Biochemist: The target is an Rrf2 family transcriptional regulator from Campylobacter: MQVGIKFSLAVHIMLCVAYFREEKVTGDFVAASSGINPAIARKLISQLKNAALVLTTAGVGGITLARDARLITLLDIYEAVSEEDAMFRLHKGSPSACPVGGKIEAVLAPRFARIQNDFKKSLSSVSLADLLSDLG

The starting nanobody, numbered sequentially along its chain, is: EVQLVESGGGLVQPGGSLTLSCAASGFTIELKQMAWYRQAPGKKRELVAGIIVDSSAYYMDSVKGRFTISRDNAKNSVYLQMNSLRAEDTAVYYCATSARVRGSLKYVWGQGTLVTVSS

Backbone model:
Amino acid sequence: MQVGIKFSLAVHIMLCVAYFREEKVTGDFVAASSGINPAIARKLISQLKNAALVLTTAGVGGITLARDARLITLLDIYEAVSEEDAMFRLHKGSPSACPVGGKIEAVLAPRFARIQNDFKKSLSSVSLADLLSDLG
Amino acid sequence: EVQLVESGGGLVQPGGSLTLSCAASGFTIELKQMAWYRQAPGKKRELVAGIIVDSSAYYMDSVKGRFTISRDNAKNSVYLQMNSLRAEDTAVYYCATSARVRGSLKYVWGQGTLVTVSS
């Protein structure tokens, strides 16, 4: 299970598409570039397409960016391939009579929400164009 | 319902100014990149200006120094201040961003607002 690297692979695919924009970028090419099997690459490309980050042509066609790389952020890519909105989930069913269990949701929820918002804010401040510049 | 609504277009003389507004509903713009595009008759839609979180802004070369993009997260709105307008700025202006529509991330466009620069 590749939990935690799915995002990194999606960013890698987006960088290939952006970097080689003057050439035909195929699913097999991005799979080879990232060292993953083509089935995994195909699933990630489908998620990116469904999130309106890439365009594909029918058949064995190329992959292109759906919009300017300056308007694609790491948050856009994260949300495209993330199965869930929350980084943390609170457990349920704590007894209300317990001084800890009865309060745990009220204690943790606002702190988890702030941490998750800060995480998303950081992702939203980095564009695909920034990463392209870093590649040099 | 996820929606972007542009307003503020109109007829203006060369050298004049307009402020375009884009109000978002059905989602919050706080963490979104927001962009203004324009499309003149017979031409491709082109990126005019963009703004990301922390108010970093990007402009196409021909409008740099004349146009200013800004955002107001409290009003869930983005603006384009257009100064020193020229005939070549005549176009339909569109606001755009990504948003989740029925659970799917989509790039969402407004209906557009027409700006005409003519004497």

How does it sit?

Structural biologist: Every structure here is computed, and every effect on binding is judged from a predicted interface rather than measured. The nanobody lies across helices and neighbouring loops. In CDR1, Leu31 rests against target Leu75, Lys120 and Lys121, and Gln33 against target Leu71. Framework Leu47 meets target Asp68 and Leu71. In CDR2, Ile52 and Val53 sit around target Ser125, and Tyr58 lies on target Arg70. In CDR3, Ser98 hydrogen-bonds to target Asp76, Leu105 touches target Ala51, Glu79 and Ala80, and Tyr107 meets target Arg67.

Biochemist: With that as our template, what do isoleucine 52 to lysine and arginine 100 to histidine do?

Structural biologist: They are predicted to impair binding severely. Binder Ile52 touches target Ser125, while binder Arg100 grazes target Glu79 and Asp85. The variant has no reliable placement, and neither mutation can be blamed individually.

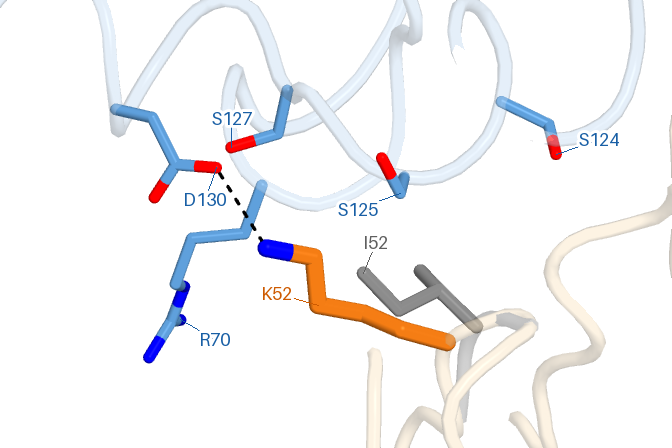
Isoleucine 52 to lysine near target Arg70 and Ser125, with the old side chain gray, the new one orange and target residues blue. In every panel, a dashed line is a polar contact in that particular model; some don't hold up in repeat predictions, and the text doesn't count them.

Biochemist: And arginine 100 to asparagine alone?

Structural biologist: The modelled interaction gets weaker. Short, neutral asparagine keeps no consistent contact, and binder Leu105 loses target Glu79. Arginine's reach toward the acidic patch probably helps.

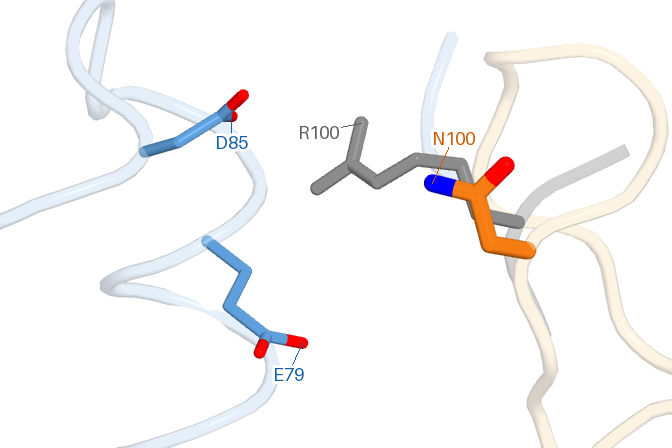
Arginine 100 to asparagine, with target Glu79 and Asp85.

Biochemist: What about leucine 105 to aspartate?

Structural biologist: It underperforms badly in silico. No dependable pose emerges, but replacing leucine's packing against target Ala51, Glu79 and Ala80 with a negative charge plausibly brings repulsion from the glutamate.

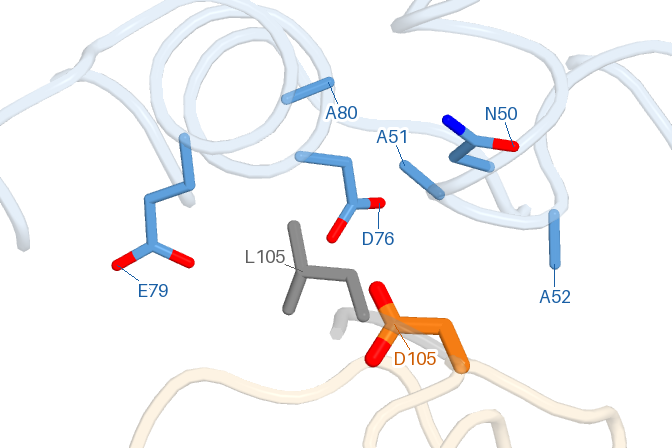
Leucine 105 to aspartate, with target Ala51, Asp76 and Glu79.

Biochemist: Lysine 106 to leucine, with tyrosine 107 to phenylalanine?

Structural biologist: That pair is expected to reduce affinity sharply. Binder Lys106 has no stable partner, and binder Tyr107 leans on target Arg67. The variant cannot be placed confidently, so contacts leave the loss unexplained.

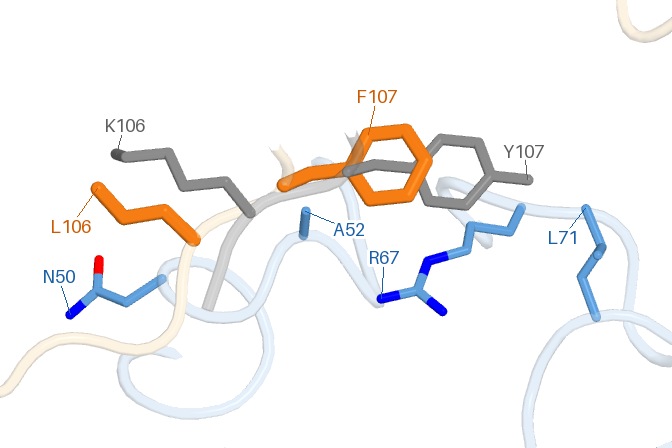
Lysine 106 to leucine and tyrosine 107 to phenylalanine, with target Arg67 and Leu71.

Biochemist: How does glutamine 33 to leucine fare?

Structural biologist: It is predicted to impair binding greatly. Glutamine sits against target Leu71, seemingly a good neighbour for leucine, yet the pose becomes uncertain. Hydrophobicity alone appears insufficient here.

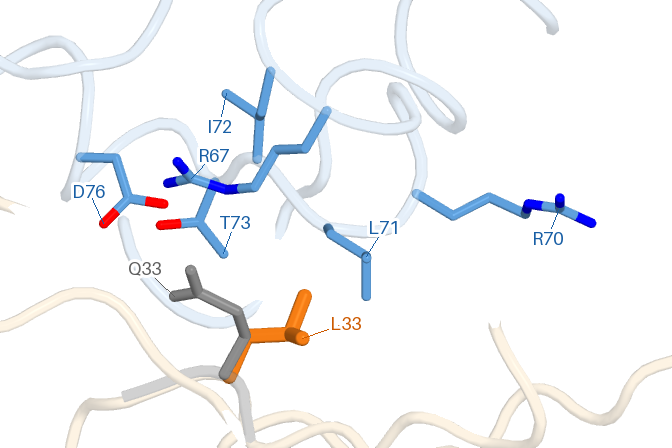
Glutamine 33 to leucine, with target Leu71 and Thr73.

Biochemist: Isoleucine 52 to leucine, plus leucine 105 to isoleucine?

Structural biologist: This variant underperforms in silico. Binder residue 52 trades packing against target Ser125 for a glancing contact with Arg70. Binder Ile105 keeps target Ala51 and Glu79 but misses Ala80, and binder Val53 loses target Ser125. Both swaps change only branching, suggesting that shape matters.

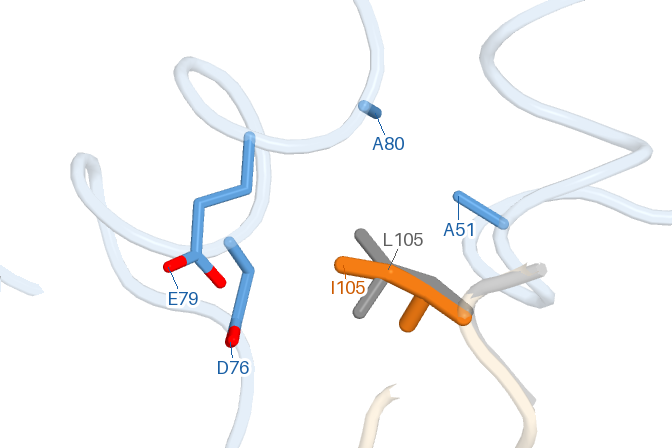
Leucine 105 to isoleucine, with target Ala51, Glu79 and Ala80.

Biochemist: Glutamine 33 to arginine, with tyrosine 107 to glycine?

Structural biologist: The modelled interaction gets much weaker, with no trustworthy pose. Arginine may crowd target Leu71, and glycine removes the ring resting on target Arg67, but their effects cannot be separated.

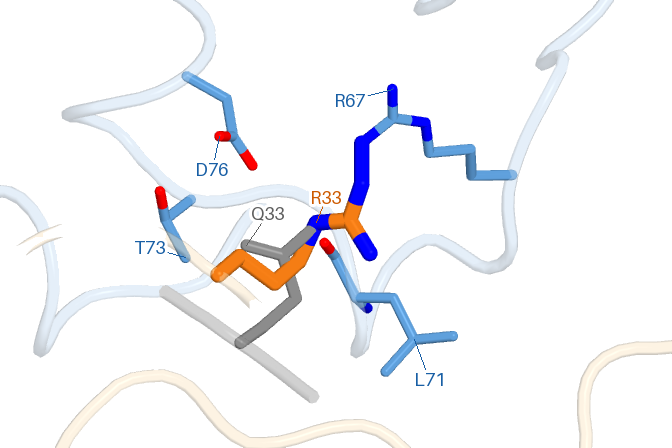
Glutamine 33 to arginine, with target Arg67, Leu71 and Thr73.

Biochemist: What does lysine 32 to arginine do?

Structural biologist: It is expected to enhance affinity, and this variant becomes the template. Lysine only brushes target Glu79, whereas arginine forms a salt bridge, probably helped by its longer reach and broad charged tip. CDR3 adjusts too: Ser98 switches its hydrogen bond from target Asp76 to Arg67, Arg100 bonds to the backbone of target Glu79, and Leu105 shifts from target Glu79 to Asp76.

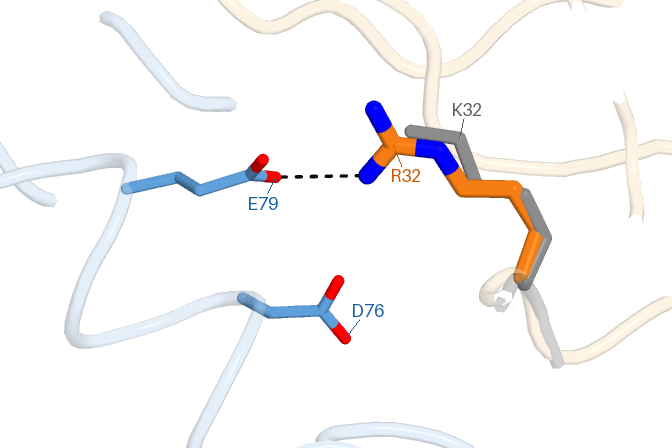
Lysine 32 to arginine, with target Asp76 and Glu79.

Biochemist: Valine 53 to glutamate, with tyrosine 107 to glutamine?

Structural biologist: Together they underperform heavily in silico. Valine's packing against target Ser124 gives way to faint contacts with Lys121 and Ser124. Binder Gln107 hydrogen-bonds to target Arg67, but binder Gln33 loses a bond to the backbone of target Leu71. The new polar contact apparently cannot offset the losses.

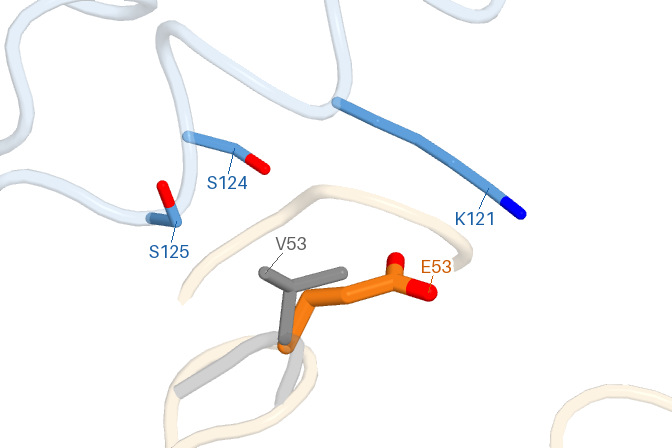
Valine 53 to glutamate, with target Lys121, Ser124 and Ser125.

Biochemist: Serine 98 to lysine and leucine 105 to glutamine?

Structural biologist: They are expected to reduce affinity greatly. The pose is unreliable, though lysine would put positive charge near serine's partner, target Arg67, and glutamine would replace the hydrocarbon lying against target Ala51 and Asp76.

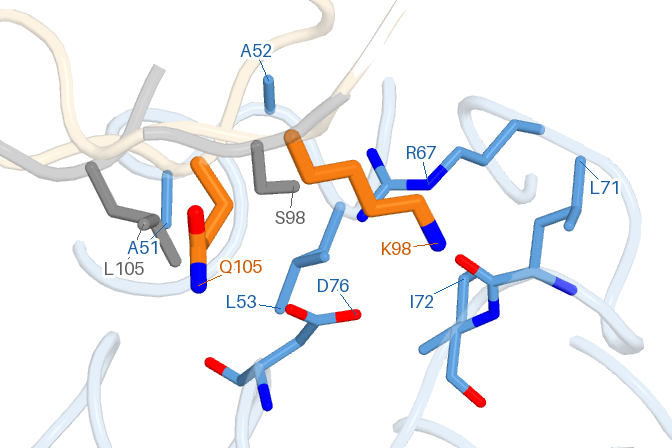
Serine 98 to lysine and leucine 105 to glutamine, laid onto the template's pose, with target Ala51, Arg67 and Asp76.

Biochemist: How about valine 53 to alanine with leucine 105 to glutamate?

Structural biologist: The modelled interaction weakens. Alanine still reaches target Ser124, while glutamate keeps target Ala51 but loses Asp76, possibly through repulsion. The hydrogen bonds from binder Ser98 and Arg100 also disappear.

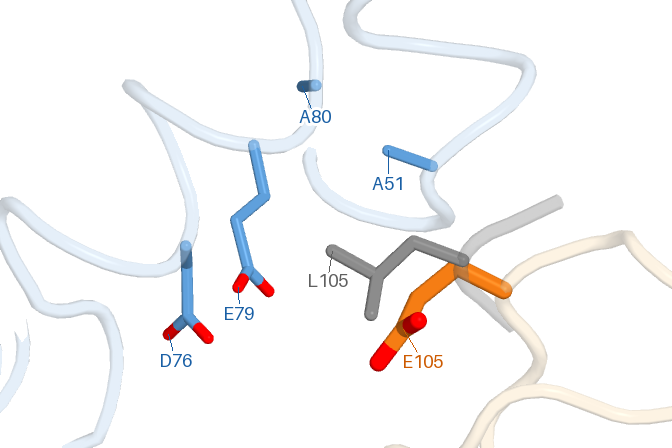
Leucine 105 to glutamate, with target Ala51, Asp76 and Glu79.

Biochemist: And serine 98 to valine?

Structural biologist: It is predicted to impair binding severely, leaving no convincing pose. Valine cannot make serine's side-chain hydrogen bond to target Arg67, so a small hydroxyl-bearing residue probably suits this spot.

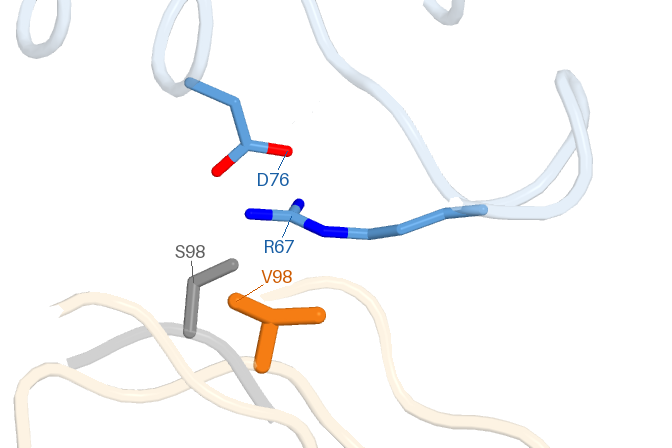
Serine 98 to valine, with target Arg67 and Asp76.

Biochemist: Tyrosine 58 to phenylalanine?

Structural biologist: This variant outperforms in silico and becomes the template. The ring keeps target Arg70 and adds Leu71, perhaps settling against that nonpolar side chain more easily without its hydroxyl. Binder Arg32 gains a salt bridge to target Asp76, although binder Gln33 loses its backbone bond to target Leu71.

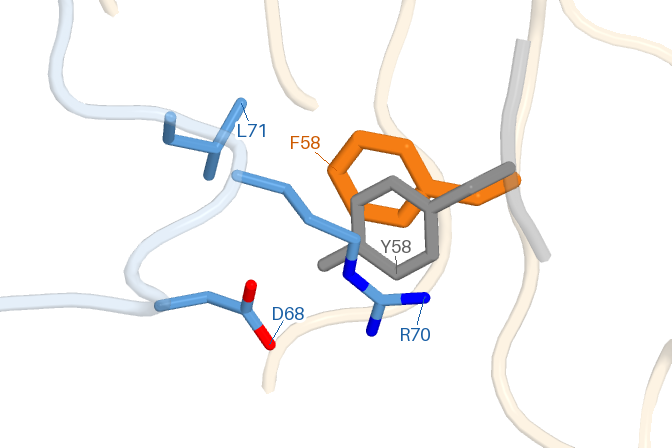
Tyrosine 58 to phenylalanine, with target Asp68, Arg70 and Leu71.

Biochemist: What about phenylalanine 58 to glutamate?

Structural biologist: It is expected to reduce affinity. Glutamate forms a salt bridge with target Arg70 but gives up Leu71. Binder Arg32, Gln33 and Ala35 also lose target Asp76, Thr73 and Leu71, respectively. The ring seems worth more than the charge pair.

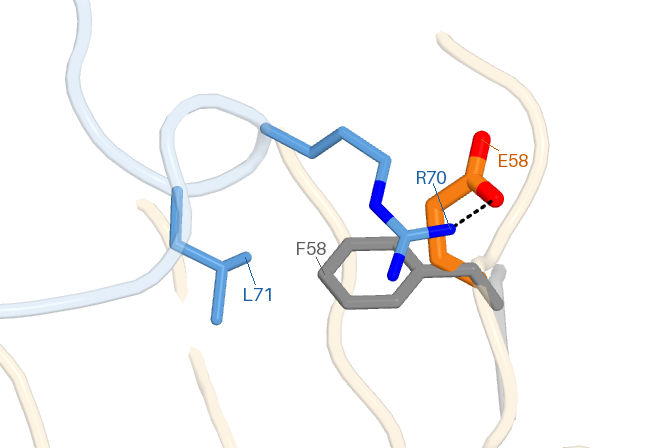
Phenylalanine 58 to glutamate, with target Arg70 and Leu71.

Biochemist: Phenylalanine 58 to isoleucine, with arginine 100 to tyrosine?

Structural biologist: The modelled interaction gets far weaker. Isoleucine retains target Arg70 and Leu71. Tyrosine touches target Glu79 but lacks arginine's backbone bond there and its salt bridges to Glu79 and Asp85. Binder Arg32, Gln33 and Ala35 lose the same contacts as in the previous variant. Either mutation could be responsible.

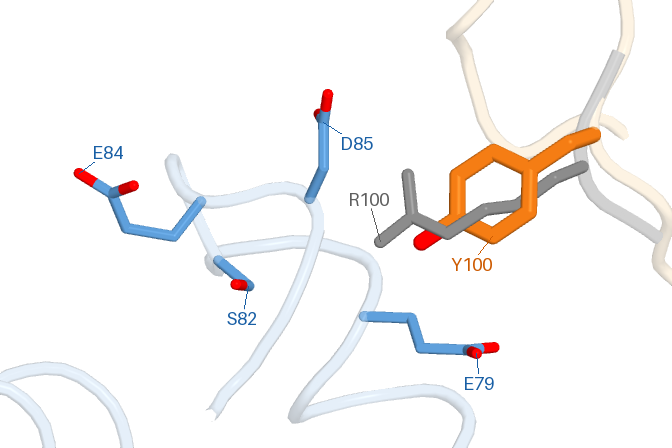
Arginine 100 to tyrosine, with target Glu79 and Asp85.

Biochemist: Leucine 31 to phenylalanine, plus arginine 100 to methionine?

Structural biologist: Predicted binding is essentially unchanged, so the template stays. Phenylalanine keeps target Lys120 and Lys121 while exchanging Leu75 for Asn117. Methionine lies against target Glu79 without arginine's polar bonds, which are either dispensable or compensated for.

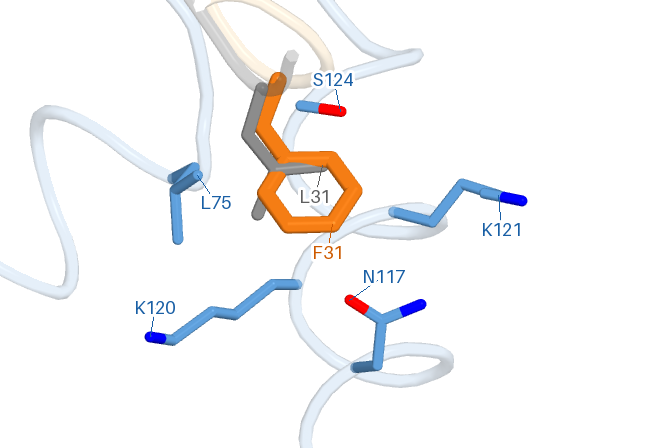
Leucine 31 to phenylalanine, with target Leu75, Asn117, Lys120 and Lys121.

Biochemist: Glutamine 33 to proline, with arginine 100 to methionine?

Structural biologist: The pair is predicted to improve binding, and both mutations are kept. Proline touches target Leu71 and Thr73 just as glutamine does, and methionine retains only packing against target Glu79. These contacts don't explain the gain. Proline might stiffen CDR1 helpfully, but neither mutation is tested alone.

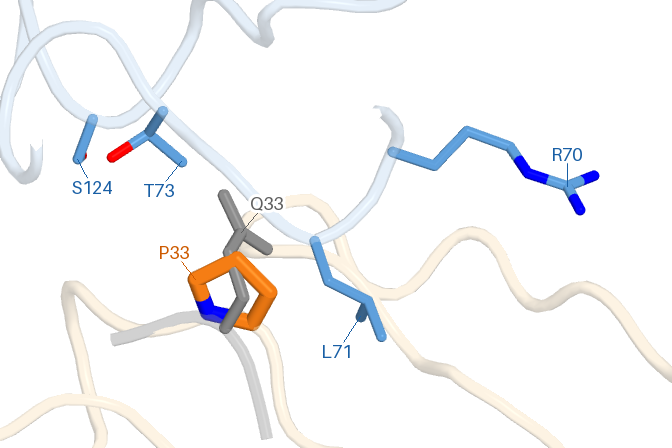
Glutamine 33 to proline, with target Leu71 and Thr73.

Biochemist: Which design ranks highest overall?

Structural biologist: The one carrying Arg32, Pro33, Phe58 and Met100, which far outperforms the start in silico and has a confidently predicted interface: EVQLVESGGGLVQPGGSLTLSCAASGFTIELRPMAWYRQAPGKKRELVAGIIVDSSAFYMDSVKGRFTISRDNAKNSVYLQMNSLRAEDTAVYYCATSAMVRGSLKYVWGQGTLVTVSS

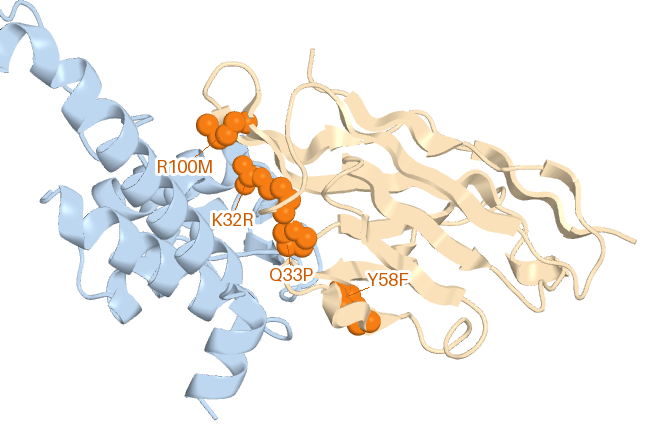
The final complex, with the target pale blue, the binder pale orange and side chains differing from the start as orange spheres.

Biochemist: So what does this target want from a binder?

Structural biologist: The predictions favor arginine at binder position 32, bridging target Asp76 and Glu79, and nonpolar cover for target Leu71 from binder Pro33, Ala35, Leu47 and Phe58. Binder Leu31 and Val53 supply packing along the target helix from Lys120 to Ser124. In CDR3, they favor small, polar Ser98, a long flexible side chain such as methionine or arginine at 100, Leu105 against target Ala51, and Tyr107 against target Arg67, although that tyrosine is only changed alongside other mutations. On the binder, they disfavor acidic residues at 58 or 105, leucine at 33, valine at 98 and asparagine at 100, and generally advise against trading close packing for a new polar bond.